# A minibinder on the helical face of a TPR-like protein

The target was a tetratricopeptide repeat (TPR)-like superfamily protein from Pentapetalae, possibly a single domain of a longer chain. The site was a largely helical surface combining nonpolar and polar side chains, bordered by a loop near the C-terminus.

Target sequence: MSCIITHRLEDSSQLSTNILSDALRSLDLLRSVLHPYNKKVAEVEDYLAQTFCSIGELQHARNHCQASIKILEKLYGHDHIVIGNELVKLASIQLSLGEPTFEESRNRINLIFSHHYGSHVDIIFPHLQFLKRGL

The 69-residue minibinder met this site with an N-terminal loop and its second and third helices.

Starting binder: MHNFFFLSEEELKEVVKELVKEAKKVAKGGSKKDKKEVKREIIIVLLWIASQGEGEKEAKKLEEALNLL

All structures and binding changes here were computed by a model, and none was measured in the laboratory. Each round made substitutions in the parent sequence, the best binder up to that point, and was compared with it.

## Helix 2 and the N-terminal loop

Round 1 combined I43L and E56Q. I43, on helix 2, lay against the target's L95, F130 and L135, while E56, on helix 3, only grazed its P126 and H127. The pair was predicted to be harmless but no improvement, and the parent sequence stayed. L43 kept the same partners, as suits an exchange of similar hydrocarbons, and Q56 made no lasting contact.

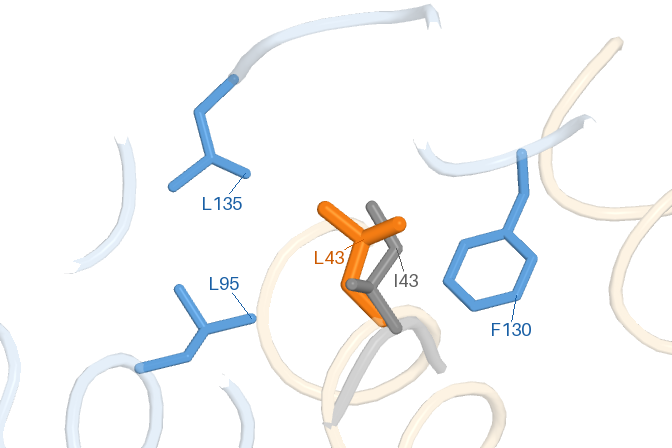
I43L beside target residues L95, F130 and L135, with the old side chain in gray, the new one in orange and the target's residues in blue. In every panel, a dashed line is a polar contact in that particular model; the description keeps to bonds found in a majority of the models.

Round 2 made F6Y in the N-terminal loop, where the phenylalanine rested on the target's S54. Predicted affinity decreased. Y6 lay against the target's Q50 and C53 instead, with no hydrogen bond to repay the added hydroxyl, so the larger ring may have been awkward to accommodate.

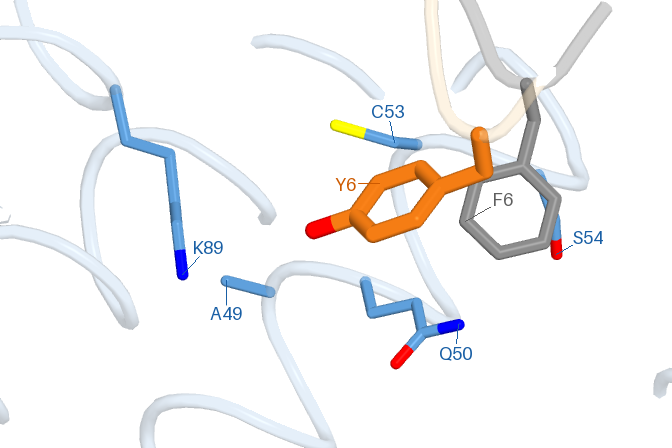
F6Y with target residues Q50, C53 and S54.

In round 3, I44A shortened a helix 2 residue that touched the target's L95 and S96 and made a backbone hydrogen bond to its S92. This was a predicted gain, and it entered the parent sequence. A44 retained the bond and the L95 contact, while the binder's E56 settled against the target's H127. A methyl group probably let the helix sit more comfortably than a branched side chain had.

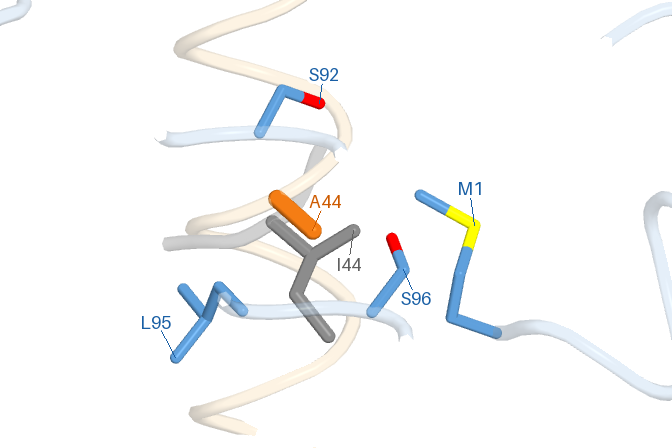
I44A with target residues S92, L95 and S96.

## The nonpolar patch and its rim

Round 4 introduced L47R in helix 2, where the leucine nestled among the target's V88, A91, S92, F102, F130 and L131. The predicted loss was large. The model could no longer place the binder reliably, presumably because a charged group is costly to bury in so oily a pocket.

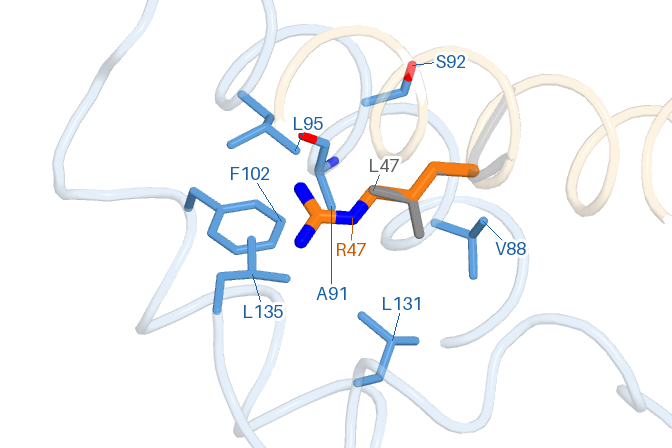
L47R laid onto the earlier design's pose, with target residues V88, A91, F102 and L131.

Round 5 tested R40I. This helix 2 arginine leaned on the target's L95 and hydrogen-bonded to the backbone of L95 and S96. The substitution was computed to be unfavorable. I40 still touched L95, but a hydrocarbon side chain cannot donate hydrogen bonds, and their disappearance was the likely cost.

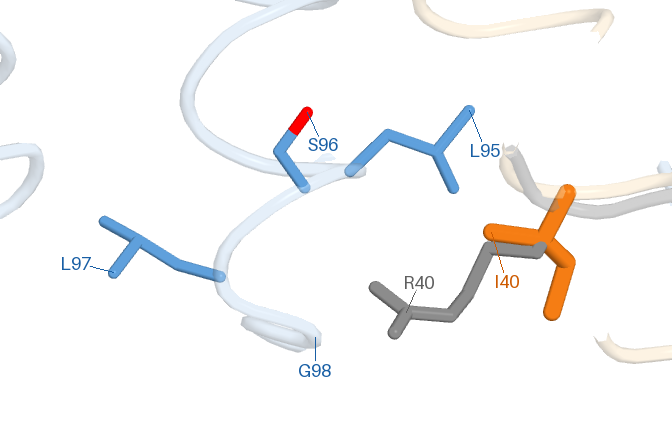
R40I with target residues L95, S96, L97 and G98.

Round 6 replaced the same backbone-binding arginine through R40K. By the model, this variant was less likely to bind. K40 only brushed the target's L95 and L135, and, as with isoleucine, the binder's A44 lost touch with L95. Positive charge was apparently insufficient without the reach and multiple donors of the guanidinium group.

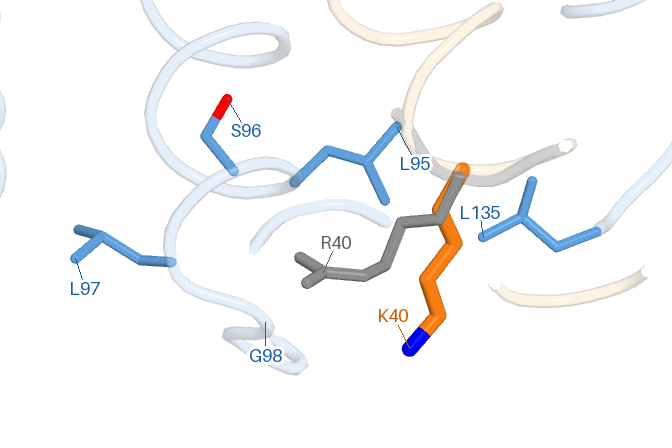
R40K with target residues L95, S96 and L135.

## Helix 3, the target's loop and neighboring contacts

Round 7 made E63Q, altering a helix 3 glutamate that lay against the target's H127 and hydrogen-bonded to it. Predicted affinity was essentially unchanged, and the parent sequence was retained. Both Q63 and the binder's E56 gave up their bonds to H127, while its N3 gained one to the backbone of the target's S54. Either the new bond compensated or the old ones contributed little.

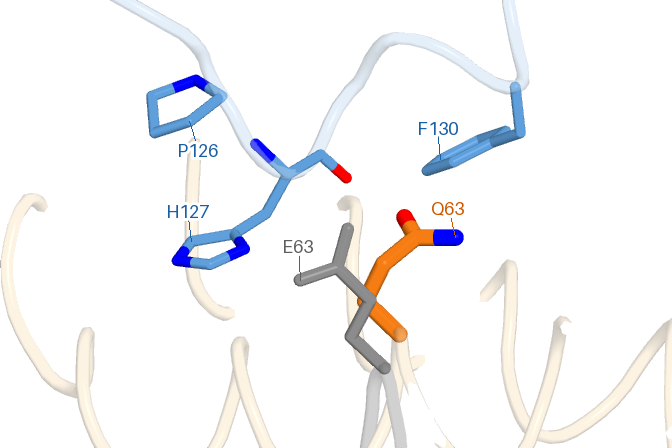
E63Q with target residues P126, H127 and F130.

Round 8 paired H2Y, at a loop position with no regular partner, with R40F, at the arginine bonded to the target's backbone. Together they were predicted to be very harmful, and no trustworthy complex emerged. Removing the arginine fitted the earlier losses there, but the tyrosine's share could not be separated.

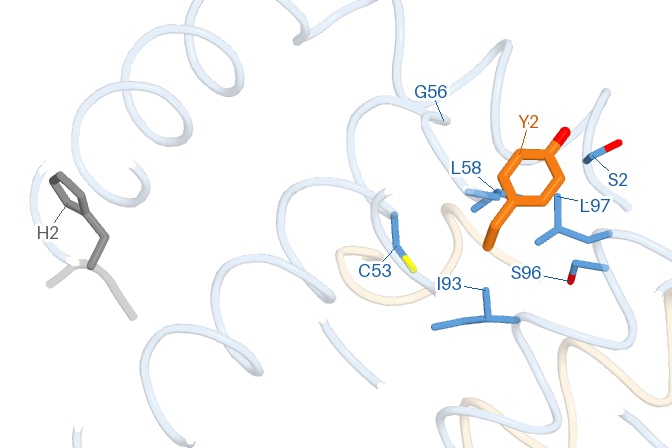
H2Y laid onto the earlier design's pose, with target residues C53, L58, I93 and S96.

In round 9, A59W enlarged a helix 3 alanine that touched the target's H127. Predicted affinity fell sharply. The binding arrangement became uncertain, suggesting that an indole ring did not fit where the helix passed close to the target's loop.

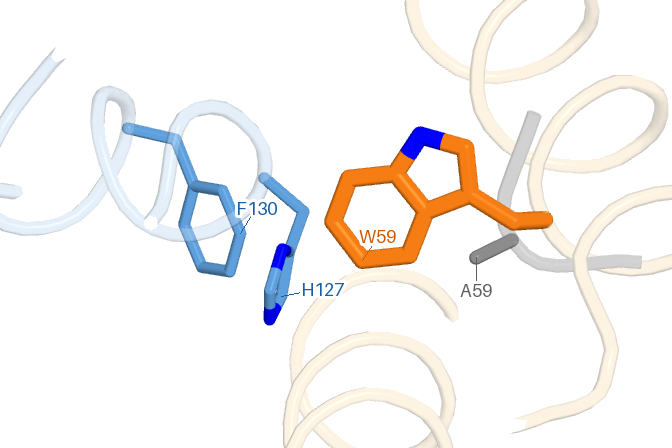
A59W with target residues H127 and F130.

Round 10 reversed a charge with E56R, at a glutamate that now both touched and hydrogen-bonded to the target's H127. The result was a predicted loss. R56 stayed against the histidine, but neither it nor the binder's E63 bonded to it. Since round 7 had tolerated losing those bonds, arginine's bulk or positive charge may also have mattered.

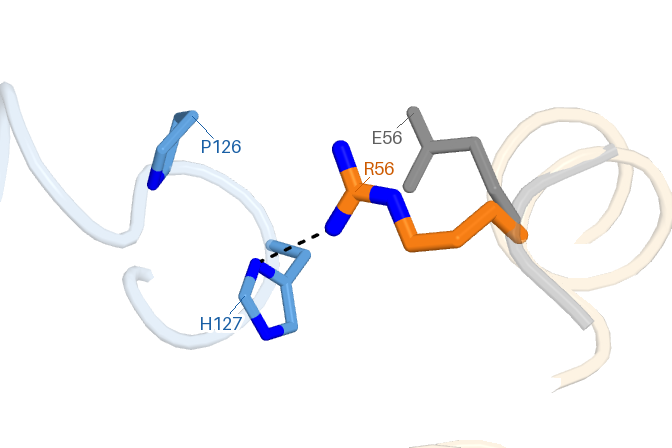
E56R with target residues P126 and H127.

## The central pocket and the flanks

Round 11 returned to the leucine enclosed by the target's V88, A91, F130 and their neighbors, this time with L47Q. The variant was far less likely to bind, by the model, which found no dependable placement for it. Glutamine is uncharged and near leucine in size, so this result and round 4 together implied that the pocket disfavored polarity itself.

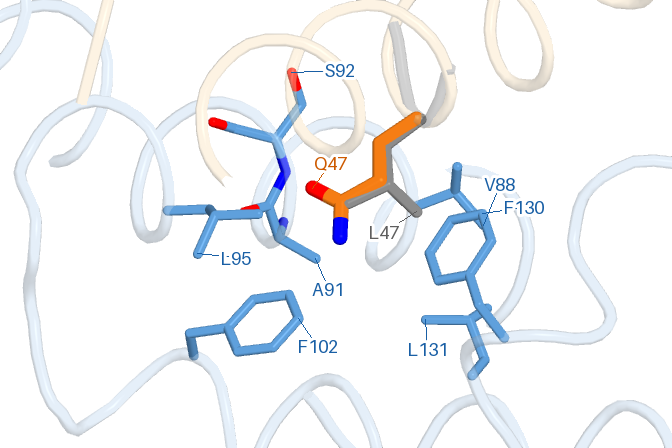
L47Q laid onto the earlier design's pose, with target residues V88, A91, F130 and L131.

Round 12 removed a loop side chain with F6G; in the parent sequence, the ring lay against the target's C53. Predicted affinity increased, and the glycine was carried forward. G6 merely skimmed the target's S54, so new contacts did not explain the gain. Taken with F6Y, it suggested that the loop benefited from less bulk or more backbone freedom.

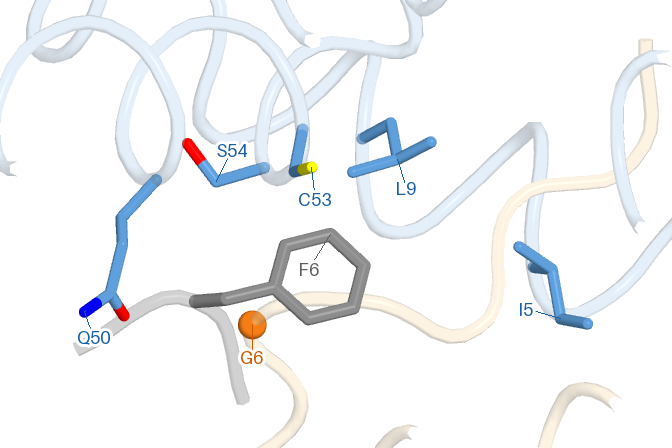
F6G with target residues Q50, C53 and S54.

Round 13 joined H2Q, at the unengaged loop histidine, to E56H, at the glutamate bonded to the target's H127. The combination was computed to be unfavorable. Neither new residue held a contact, and the binder's K60 also left H127. A loosened hold on that histidine was plausible, though neither substitution was tested alone.

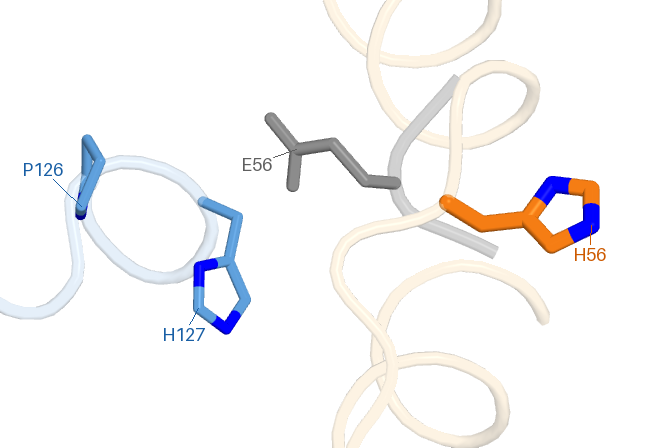
E56H with target residues P126 and H127.

Round 14 combined E18V and K39L. E18, on helix 1, touched the target's M1, and K39, on helix 2, scarcely reached its L135. A large predicted loss followed. V18 had no steady partner, whereas L39 met the target's R133 and L135. These contacts did not account for the size of the drop, which could not be assigned to either substitution.

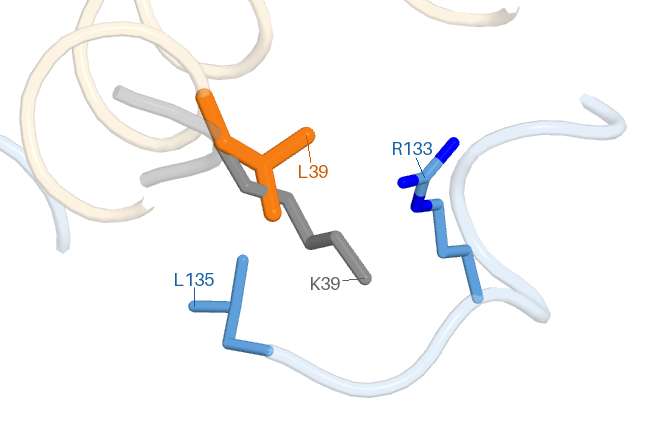
K39L with target residues R133 and L135.

## Where helices 2 and 3 met the target

In round 15, S51A removed the hydroxyl from a helix 2 serine adjoining the target's V88 and K89. It was predicted to be harmful. A51 kept only K89, and the binder's L47 and W48 lost the target's F102 and C53, respectively. The serine may have helped position the helix, although it showed no hydrogen bond to the target.

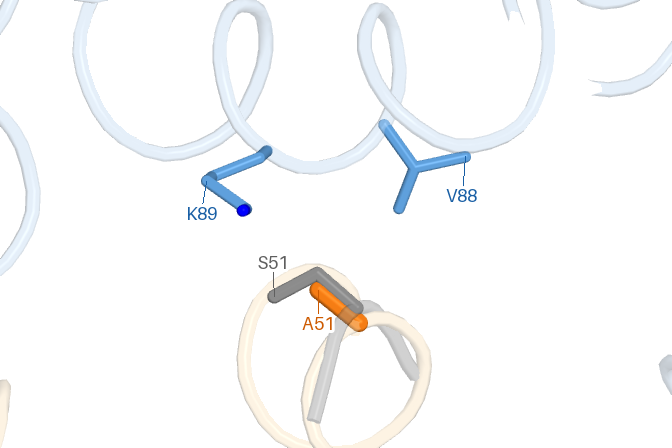
S51A with target residues V88 and K89.

Round 16 brought together I43A and K60E. I43 contacted the target's L95, F130 and L135, and K60, on helix 3, its H127. The pair was computed to be favorable, and both joined the parent sequence. A43 kept F130 and L135, E60 stayed beside H127, and the binder's L47 exchanged the target's F102 for L128. A closer fit of helix 2 or a more acidic setting for the histidine could each have helped.

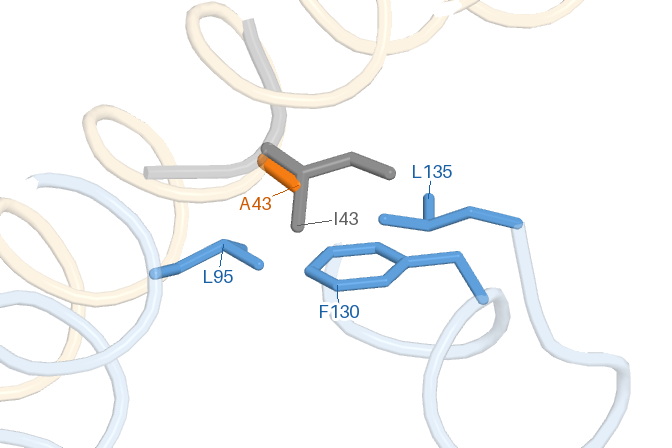
I43A with target residues L95, F130 and L135.

Round 17 tested A50V and L66V. A50, on helix 2, touched the target's L128, and L66, on helix 3, its F130. This variant was less likely to bind, by the model. V50 reached the target's V88 and F125 as well, but V66 lost contact, and the binder's L47 and E60 parted from L128 and H127, respectively. Crowding at position 50 and a shortened reach at 66 were both possible causes.

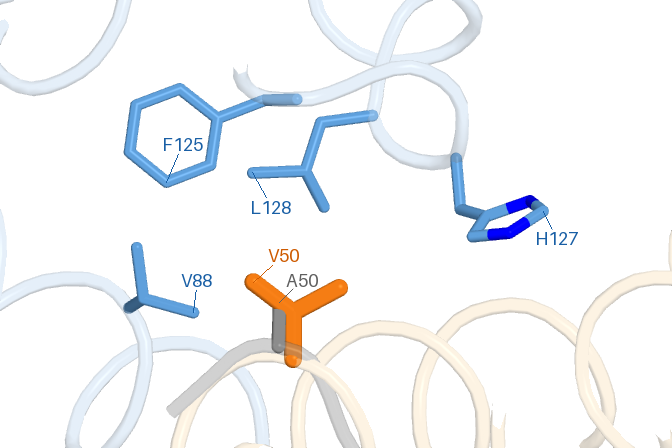
A50V with target residues V88, F125 and L128.

Round 18 paired H2P, at the free loop histidine, with L66V, again at the leucine resting on the target's F130. Predicted affinity declined. P2 lightly touched the target's I5, and V66 again had no stable partner. Two losses sharing L66V suggested that valine was too short, although it was never tried by itself.

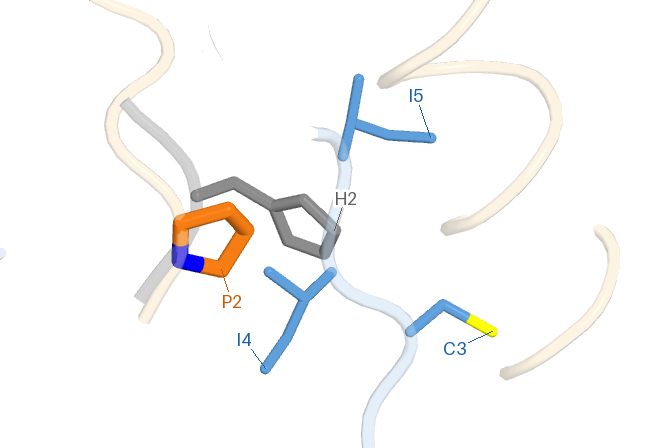
H2P with target residues C3, I4 and I5.

## The whole interface

The best design came from round 16 and carried F6G, I43A, I44A and K60E. Its interface was modelled with confidence, and its predicted affinity was far above that of the starting binder.

Final binder: MHNFFGLSEEELKEVVKELVKEAKKVAKGGSKKDKKEVKREIAAVLLWIASQGEGEKEAEKLEEALNLL

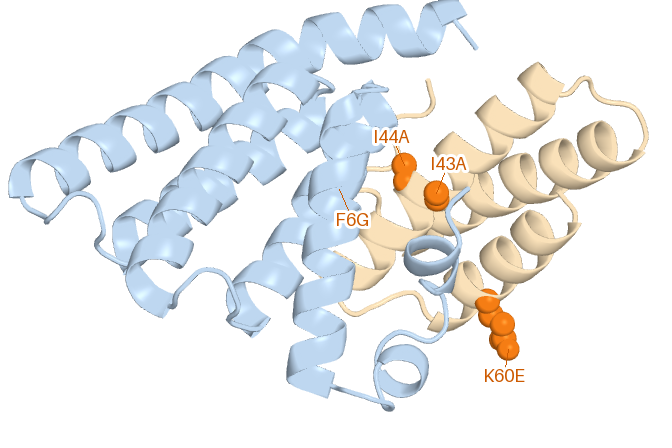
The final complex, with the target in pale blue, the binder in pale orange and the side chains that differ from the start as orange spheres.

The predictions favored an interface carried by helix 2, with a leucine at binder position 47 in the pocket formed by the target's V88, A91, L128, F130 and L131, and an arginine at 40 reaching the backbone of its L95 and S96. Around these anchors they preferred small residues: alanine at 44 and 59, serine at 51 and glycine at 6. Alanine at 43 and 50, glutamate at 56 and 60, and leucine at 66 had support too, mostly from paired substitutions, while position 63 accepted glutamate or glutamine. The binder's F5 and W48 supplied aromatic contacts near the target's C53 but were never varied.

By the model, the things to avoid were polar or charged side chains at 47, replacement of R40 even by lysine, arginine at 56, and large rings at 6 or 59. A close fit around the anchors appeared to matter more than added contact.